Biochemist: The target is a nuclear transport factor 2 family protein from Burkholderiaceae. Its site spans a helix face and neighboring strands and loops.

The target sequence is: MEDHLLILHLLQDYLDALHKGDATSLSEVFDADAAVIGMVRGEAVHKPVATYLDGVANRKSPQALGEPYRMQILSVQVVGHIASANVHVPLLGNNYYNFLSLRKRDGRWWIVNKLYAHVDT

The starting minibinder, 92 residues long, is: SEEAEEELEELREEALERLGFTEEEFEEMVEQAREYLESIPFGEPPGFLEGSPALRRWLRRREARGRDVANARGDANRLYLAILDVLAKMER

Co-folded model of the target and the binder:
Amino acid sequence: MEDHLLILHLLQDYLDALHKGDATSLSEVFDADAAVIGMVRGEAVHKPVATYLDGVANRKSPQALGEPYRMQILSVQVVGHIASANVHVPLLGNNYYNFLSLRKRDGRWWIVNKLYAHVDT
Amino acid sequence: SEEAEEELEELREEALERLGFTEEEFEEMVEQAREYLESIPFGEPPGFLEGSPALRRWLRRREARGRDVANARGDANRLYLAILDVLAKMER
């Protein structure tokens, strides 16, 4: 139960930081070696989290553009020191879904992989 | 605990007064949060706030009143997390 609640709070922080375009807050929930992997309009994406965070920092955020916050946590599963989460991330005109892998290290949870794609609404 | 019960009442006041939930909607969210917590030890819990009728009614009412809906779902998510935290304390 405690780890499940810790991850829910981490995911809410993650989603809020995405909406705000707050790359500093995002860097606080990702493992430094995390990968961001996905498909955007038929093209494969594979980048280190540092590159991903630079992109967030150098774009107008959903909040700055006046986009409604429509992000949701869909599910969390925890097994010992590893976890999986699904979140819905409508953002910047795309209907993204993220499958996140997490691990616990030194009493703290970290996102170690973000696998994402968008679907037509 | 008495402390957790006070925290829940504070959340109720915030939900009703600041966020504009009805009492029925707040009680539905609390019940949904209890069911979520009860499901965790026995398998995959139900979806977080996905498909909440109370959330949908609240969002429609905010839009109809011309209130800022840009952060409304985020506000509801944070309230729901706070409810979960308080209910988890009560189960100790």
């Amino acid at each position: 139960m405690e780890d499940h609640l810790l991850i829910l709070h981490l995911l809410q922080d993650y989603l809020d930081a995405l909406h705000k375009g707050d790359a500093t807050s995002l860097s606080e929930v990702f493992d430094a070696d995390a990968a961001v992997i996905g498909m955007v309009r038929g093209e494969a994406v594979h980048k280190p989290v540092a590159t991903y965070l630079d992109g967030v920092a150098n774009r107008k955020s959903p909040q700055a553009l006046g986009e409604p916050y429509r992000m949701q946590i869909l599910s969390v599963q925890v097994v010992g020191h590893i976890a999986s989460a699904n979140v819905h991330v409508p953002l910047l005109g795309n209907n993204y879904y993220n499958f996140l892998s997490l691990r616990k290290r030194d009493g703290r949870w970290w996102i170690v992989n973000k696998l994402y794609a968008h679907v037509d609404t | 605990s008495e402390e957790a019960e006070e925290e829940l009442e504070e959340l109720r006041e915030e939900a009703l007064e600041r966020l504009g939930f009805t009492e029925e909607e707040f009680e539905e969210m609390v019940e949904q949060a209890r069911e979520y917590l009860e499901s965790i030890p026995f398998g995959e819990p139900p979806g977080f706030l996905e498909g909440s009728p109370a959330l949908r009614r609240w969002l429609r009412r905010r839009e109809a009143r011309g209130r800022d809906v840009a952060n409304a779902r985020g506000d509801a998510n944070r309230l729901y997390l706070a409810i979960l935290d308080v209910l988890a304390k009560m189960e100790r």

How do they meet?

Structural biologist: The structures and outcomes here all come from computational prediction, not from an assay. In binder helix 2, Tyr36, Leu37 and Ile40 cover the target's N-terminal end, while loop residue Phe48 lies against target Leu8 and Ile73. Binder Ala70, in a loop, and Arg73 and Asn77, in helix 4, follow target Tyr69 through Gln72. Further along helix 4, Arg78, Leu81 and Asp85 face the target helix.

Biochemist: True or false: the binder substitutions Asn77Met, Leu81Met and Leu84Phe would boost affinity.

Structural biologist: False; predicted affinity drops sharply. In the parent sequence, Asn77 hydrogen-bonds to the backbone of target Met71, Leu81 rests on target Leu8, His9 and Gln12, and Leu84 grazes the same helix. The mutant cannot be placed reliably, so its contacts offer no explanation.

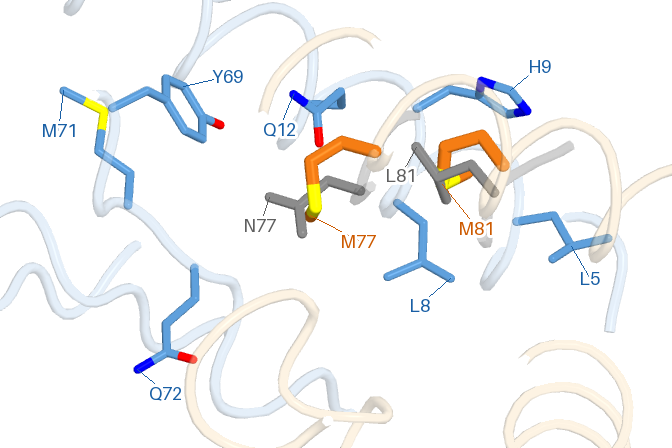
Leu81Met and Asn77Met near target Leu8, His9, Gln12 and Met71, with old side chains gray, new ones orange and target residues blue. Throughout, dashed lines are the polar contacts of just the one model drawn; the text goes by what most predictions agree on, which may be fewer bonds.

Biochemist: How would Pro45Asn, Gly47Pro and Ala70Ser change the interaction?

Structural biologist: They are predicted to strengthen it, and this mutant becomes the parent sequence. Ser70 keeps alanine's backbone hydrogen bond with target Tyr69 and adds packing against target Pro68. Asn45 and Pro47 only skim the target strand. The added packing or a stiffer loop may help, but neither is isolated.

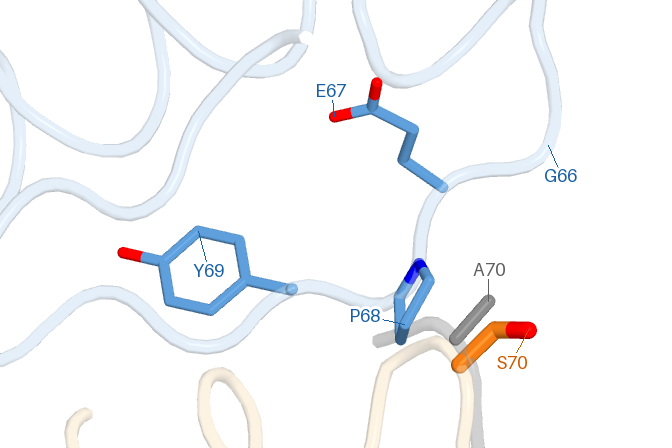
Ala70Ser beside target Pro68 and Tyr69.

Biochemist: How does the Asn45Gln, Asn77Arg, Asp85Tyr mutant stack up against the parent sequence?

Structural biologist: Far behind it in predicted binding. Arg77 keeps the bond to target Met71 and adds hydrogen bonds to target Gln12 and Tyr69, while Gln45 stays peripheral. However, Tyr85 gives up aspartate's hydrogen bond and packing with target His9, which may outweigh those gains.

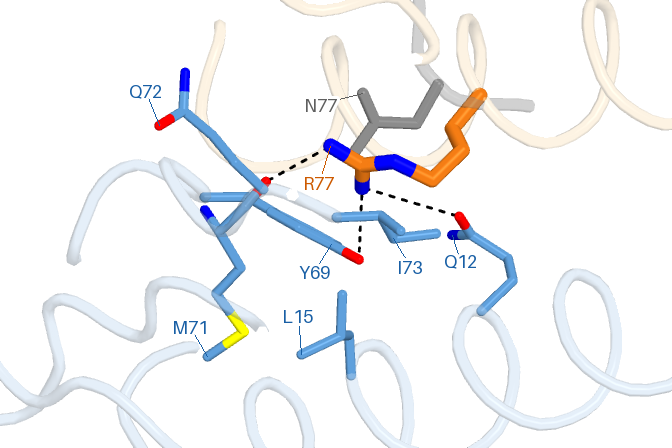
Asn77Arg among target Gln12, Tyr69, Met71 and Ile73.

Biochemist: Is binding worse or better with Glu50Pro, Arg73Glu and Asn77Leu?

Structural biologist: Much worse, as modelled. Leu77 touches target Gln12, but its hydrocarbon side chain cannot hydrogen-bond to the target Met71 backbone. Glu73 lies against target Tyr69 and Arg70 without arginine's bond to target Gln72, and Pro50 loses a faint strand contact. The missing hydrogen bonds are a plausible cause.

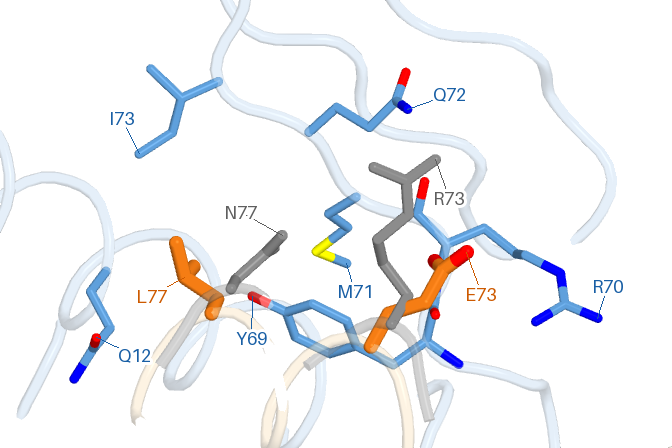
Arg73Glu and Asn77Leu with target Gln12 and Tyr69 through Ile73.

Biochemist: True or false: Asn45Leu, Arg73Ile and Ala88Glu would raise affinity.

Structural biologist: False; computed affinity goes down. Glu88 sits more closely on target Met1 and Leu5 than alanine does, and Leu45 stays marginal, but Ile73 loses the hydrogen bond to target Gln72. Elsewhere, binder Tyr36 leaves target His4, and binder Asn77 loses its bond to target Met71, suggesting a wider shift in fit.

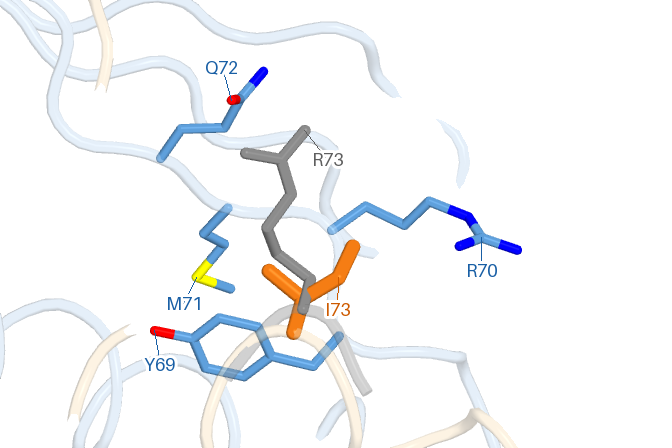
Arg73Ile beside target Tyr69, Arg70 and Gln72.

Biochemist: What would Phe48Met and Leu81Ile do to the interaction?

Structural biologist: They are expected to weaken it. Met48 trades target Leu8 and Ile73 for target Leu74, while Ile81 keeps target His9 and Gln12 but also leaves Leu8. Both replacements are hydrophobic, so this patch seems to need shape and reach as well as a nonpolar surface.

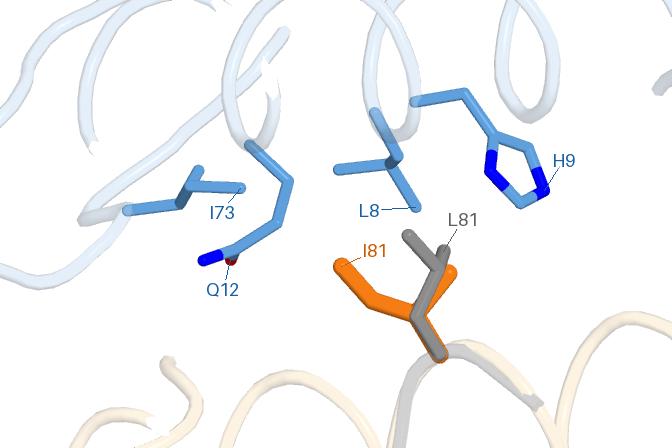
Leu81Ile near target Leu8, His9 and Gln12.

Biochemist: Where does the Ile40Gly, Arg73Leu mutant stand against the parent sequence?

Structural biologist: Behind it, by prediction. Glycine has no side chain to replace isoleucine's packing on target His4. Leu73 lies along target Tyr69, Arg70 and Gln72, without the hydrogen bond to the last. Either loss could matter, despite new contacts such as binder Phe42 on target Val79.

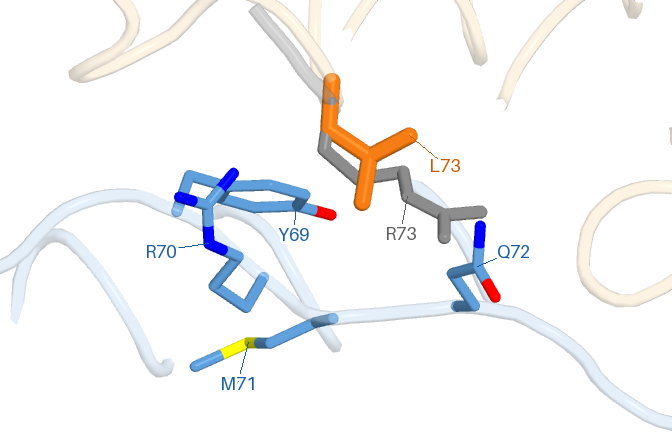
Arg73Leu alongside target Tyr69, Arg70 and Gln72.

Biochemist: Is binding worse or better with Tyr36Ser and Gly74Tyr?

Structural biologist: Predicted binding is far worse. The short Ser36 loses tyrosine's hydrogen bond to target His4 and its packing on target His4 and Leu8. Tyr74 reaches target Asp16 and Tyr69, where glycine hardly makes contact, but binder Asn77 loses its bond to target Met71, perhaps through crowding.

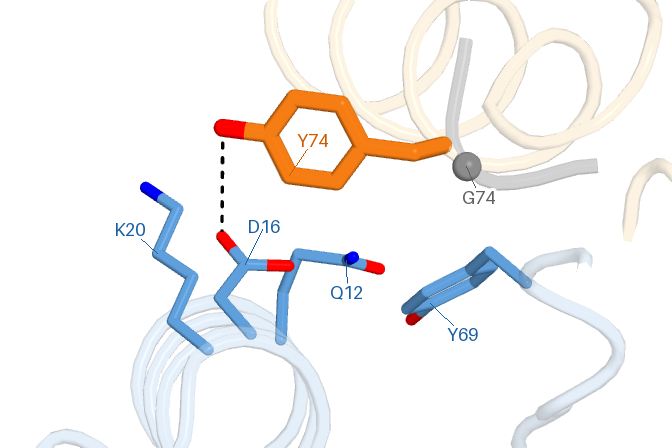
Gly74Tyr near target Asp16 and Tyr69.

Biochemist: True or false: Pro41Glu and Tyr80Phe would boost affinity.

Structural biologist: True, predicted affinity goes up, and both enter the parent sequence. Glu41 rests against target Met1, which proline does not, and removing proline may also steady helix 2. Neither aromatic residue at binder position 80 has a lasting target contact, so any contribution there is probably indirect.

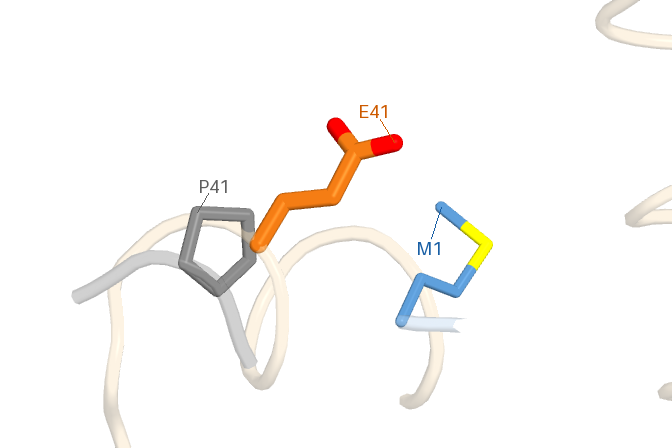
Pro41Glu beside target Met1.

Biochemist: How would Ile40Tyr and Ser70Trp change the interaction?

Structural biologist: They would greatly weaken it, according to the prediction. Trp70 keeps the backbone bond with target Tyr69 but moves its packing from target Pro68 to Gly66 and Glu67. Tyr40 retains target His4 and picks up target Met1, which binder Glu41 loses. The larger rings may be displacing useful contacts.

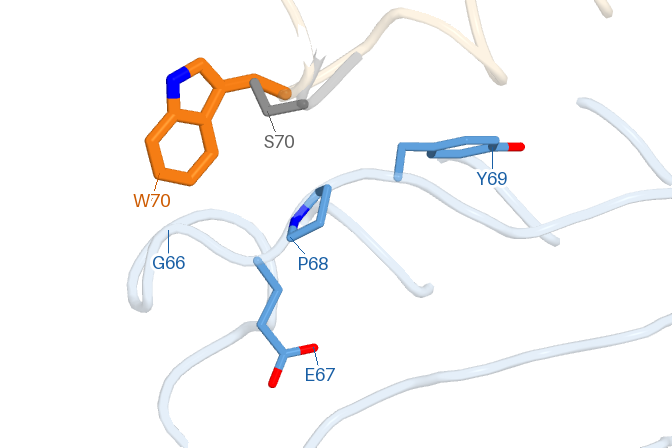
Ser70Trp along target Gly66 through Tyr69.

Biochemist: How does the Glu50Asp, Arg78Lys mutant compare with the parent sequence?

Structural biologist: It trails in computed binding. Lys78 preserves arginine's packing on target Gln12 and salt bridge with target Asp16. The shorter Asp50 loses light contact with target Gln72 and Leu74, and binder Leu81 comes off target Gln12. Such small differences do not clearly explain the decline.

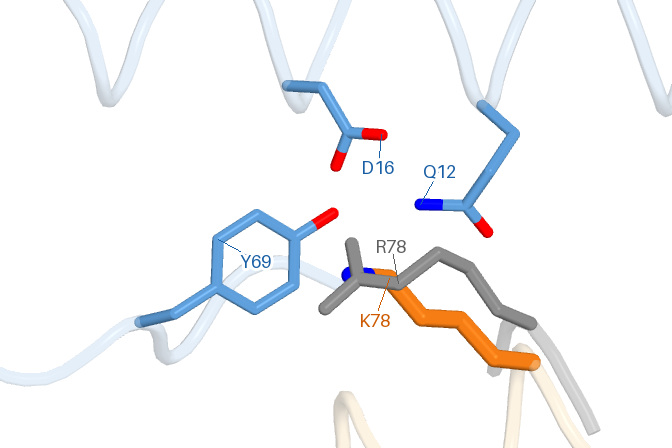
Arg78Lys with target Gln12, Asp16 and Tyr69.

Biochemist: Is binding worse or better with Pro46Asp, Arg73Tyr and Asp85Val?

Structural biologist: Far worse, as predicted. Tyr73 covers the same target residues as arginine, but Val85 cannot hydrogen-bond to target His9. Asp46 loses proline's slight contact with target Leu74, and a backbone bond that the parent sequence makes between binder Phe48 and that leucine disappears. Both regions may contribute.

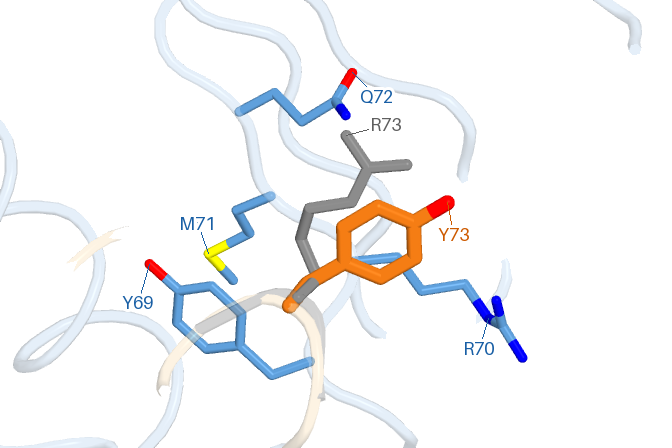
Arg73Tyr beside target Tyr69, Arg70 and Gln72.

Biochemist: True or false: Pro47Gly, Arg73Leu and Asn77Gln would increase affinity.

Structural biologist: True, modelled affinity rises, making this the parent sequence. Glutamine keeps asparagine's amide on a longer arm, so Gln77 bonds to the backbone of target Ile73 as well as Met71. Leu73 retains target Arg70 and Gln72 but leaves Tyr69, and the restored Gly47 still brushes target Leu74. The amide's reach is an attractive explanation, though the substitutions arrive together.

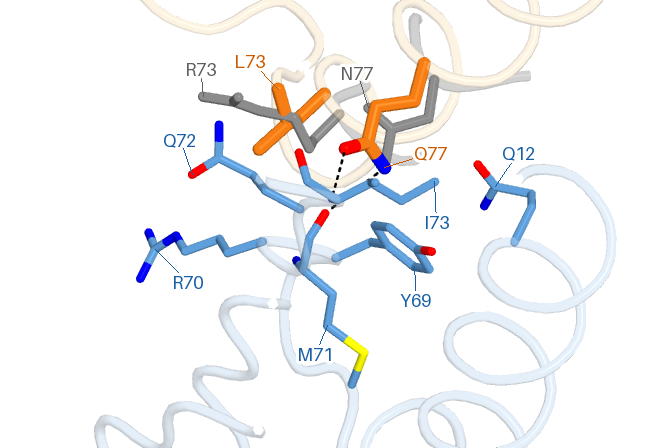
Asn77Gln and Arg73Leu near target Arg70, Met71, Gln72 and Ile73.

Biochemist: How would Arg67Glu and Val69Thr affect the interaction?

Structural biologist: They are predicted to strengthen it, and both join the parent sequence. Neither loop position has a persistent target contact before or after, so contacts do not explain the gain. The altered charge and polarity might favor the loop's bound shape.

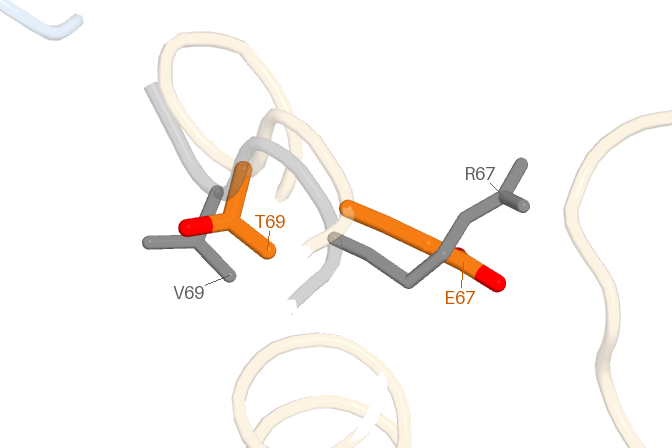
Arg67Glu and Val69Thr, with no target residue close enough to draw.

Biochemist: How does the Phe48Val, Arg78Lys, Asp85His mutant stack up?

Structural biologist: Far behind the parent sequence in predicted binding. Val48 keeps target Ile73 and the backbone bond with target Leu74, but no longer reaches target Leu8. Lys78 retains the salt bridge, while His85 loses target His9 and binder Gln77 loses its bond to target Met71. Several anchors appear to loosen together.

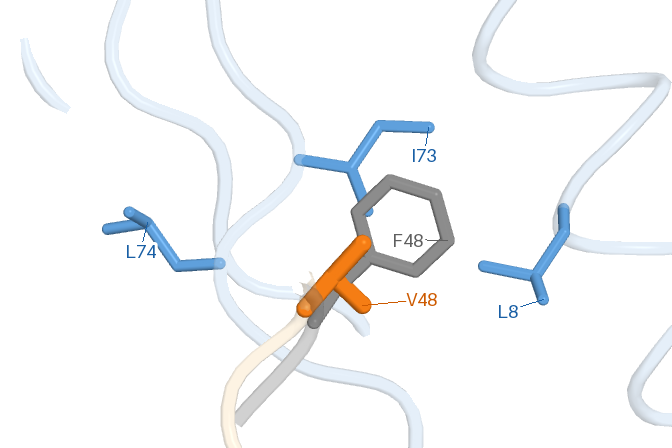
Phe48Val near target Leu8, Ile73 and Leu74.

Biochemist: Is binding worse or better with Leu37Arg, Ile40Arg and Leu81Phe?

Structural biologist: Much worse, as computed. Both arginines form salt bridges with target Glu2, although position 37 gives up target Met1. Phe81 keeps target Leu8 but swaps target His9 for Gln12 and Ile73. Binder Phe48 and Gln77 lose their bonds to the target backbone at Leu74 and Met71, respectively. Added bulk may disturb the fit more than charge pairing can repay.

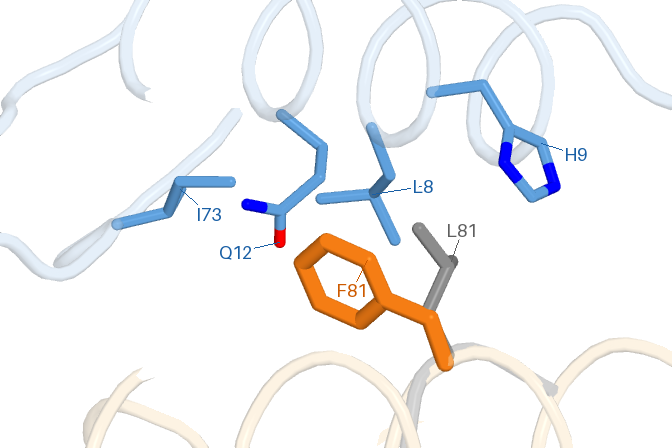
Leu81Phe among target Leu8, His9, Gln12 and Ile73.

Biochemist: True or false: Phe48Ser and Ala88Leu would boost affinity.

Structural biologist: False; predicted affinity goes down. Ser48 loses the ring's packing on target Leu8 and Ile73, along with the backbone bond to target Leu74. Binder Gln77 also loses its bond to target Met71. Leu88 settles onto target Met1 and Leu5, apparently without compensating.

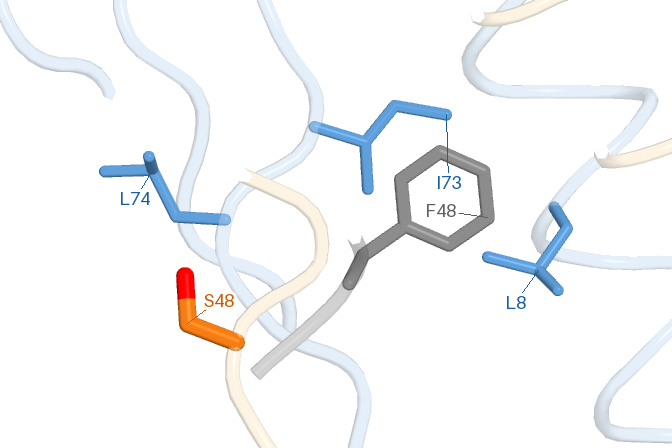
Phe48Ser beside target Leu8, Ile73 and Leu74.

Biochemist: Which design is best overall?

Structural biologist: The parent sequence carrying Pro41Glu, Pro45Asn, Arg67Glu, Val69Thr, Ala70Ser, Arg73Leu, Asn77Gln and Tyr80Phe. Its predicted binding is far better than the starting design's, and its interface is modelled with confidence.

Its sequence is: SEEAEEELEELREEALERLGFTEEEFEEMVEQAREYLESIEFGENPGFLEGSPALRRWLRRREARGEDTSNALGDAQRLFLAILDVLAKMER

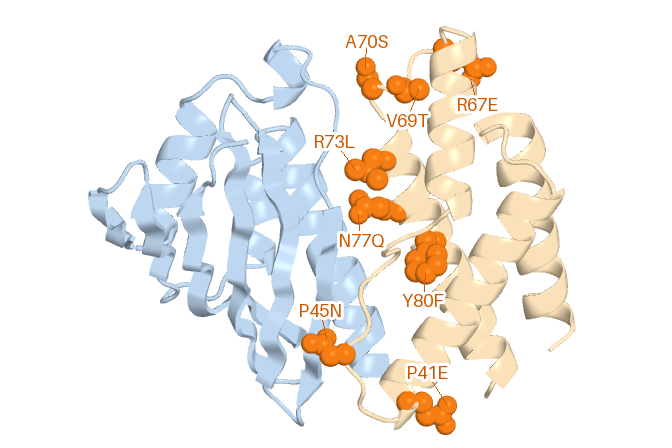
The whole final complex, with the target pale blue, the binder pale orange and side chains that differ from the start as orange spheres.

Biochemist: So what does this target want from a binder?

Structural biologist: The predictions favor hydrogen bonds to its exposed backbone. A glutamine at binder position 77 reaches target Met71 and Ile73, a small residue such as Ser70 pairs backbones with target Tyr69, and Phe48 does so with target Leu74 while its ring spans target Leu8 and Ile73. Binder Leu73 fits along this edge, at least in company with Gln77.

Along the target helix and N-terminus, they favor aromatic Tyr36 and aliphatic Leu37, Ile40 and Leu81, with Arg78 pairing with target Asp16 and Asp85 bonding to target His9. Mutants that shrink binder positions 36, 40 or 48, make 77 nonpolar, replace Asp85, or put large rings at 40, 70, 74 or 81 all fare worse, though always alongside other substitutions. Overall, the predictions favor keeping these anchors over gaining new contacts at their expense.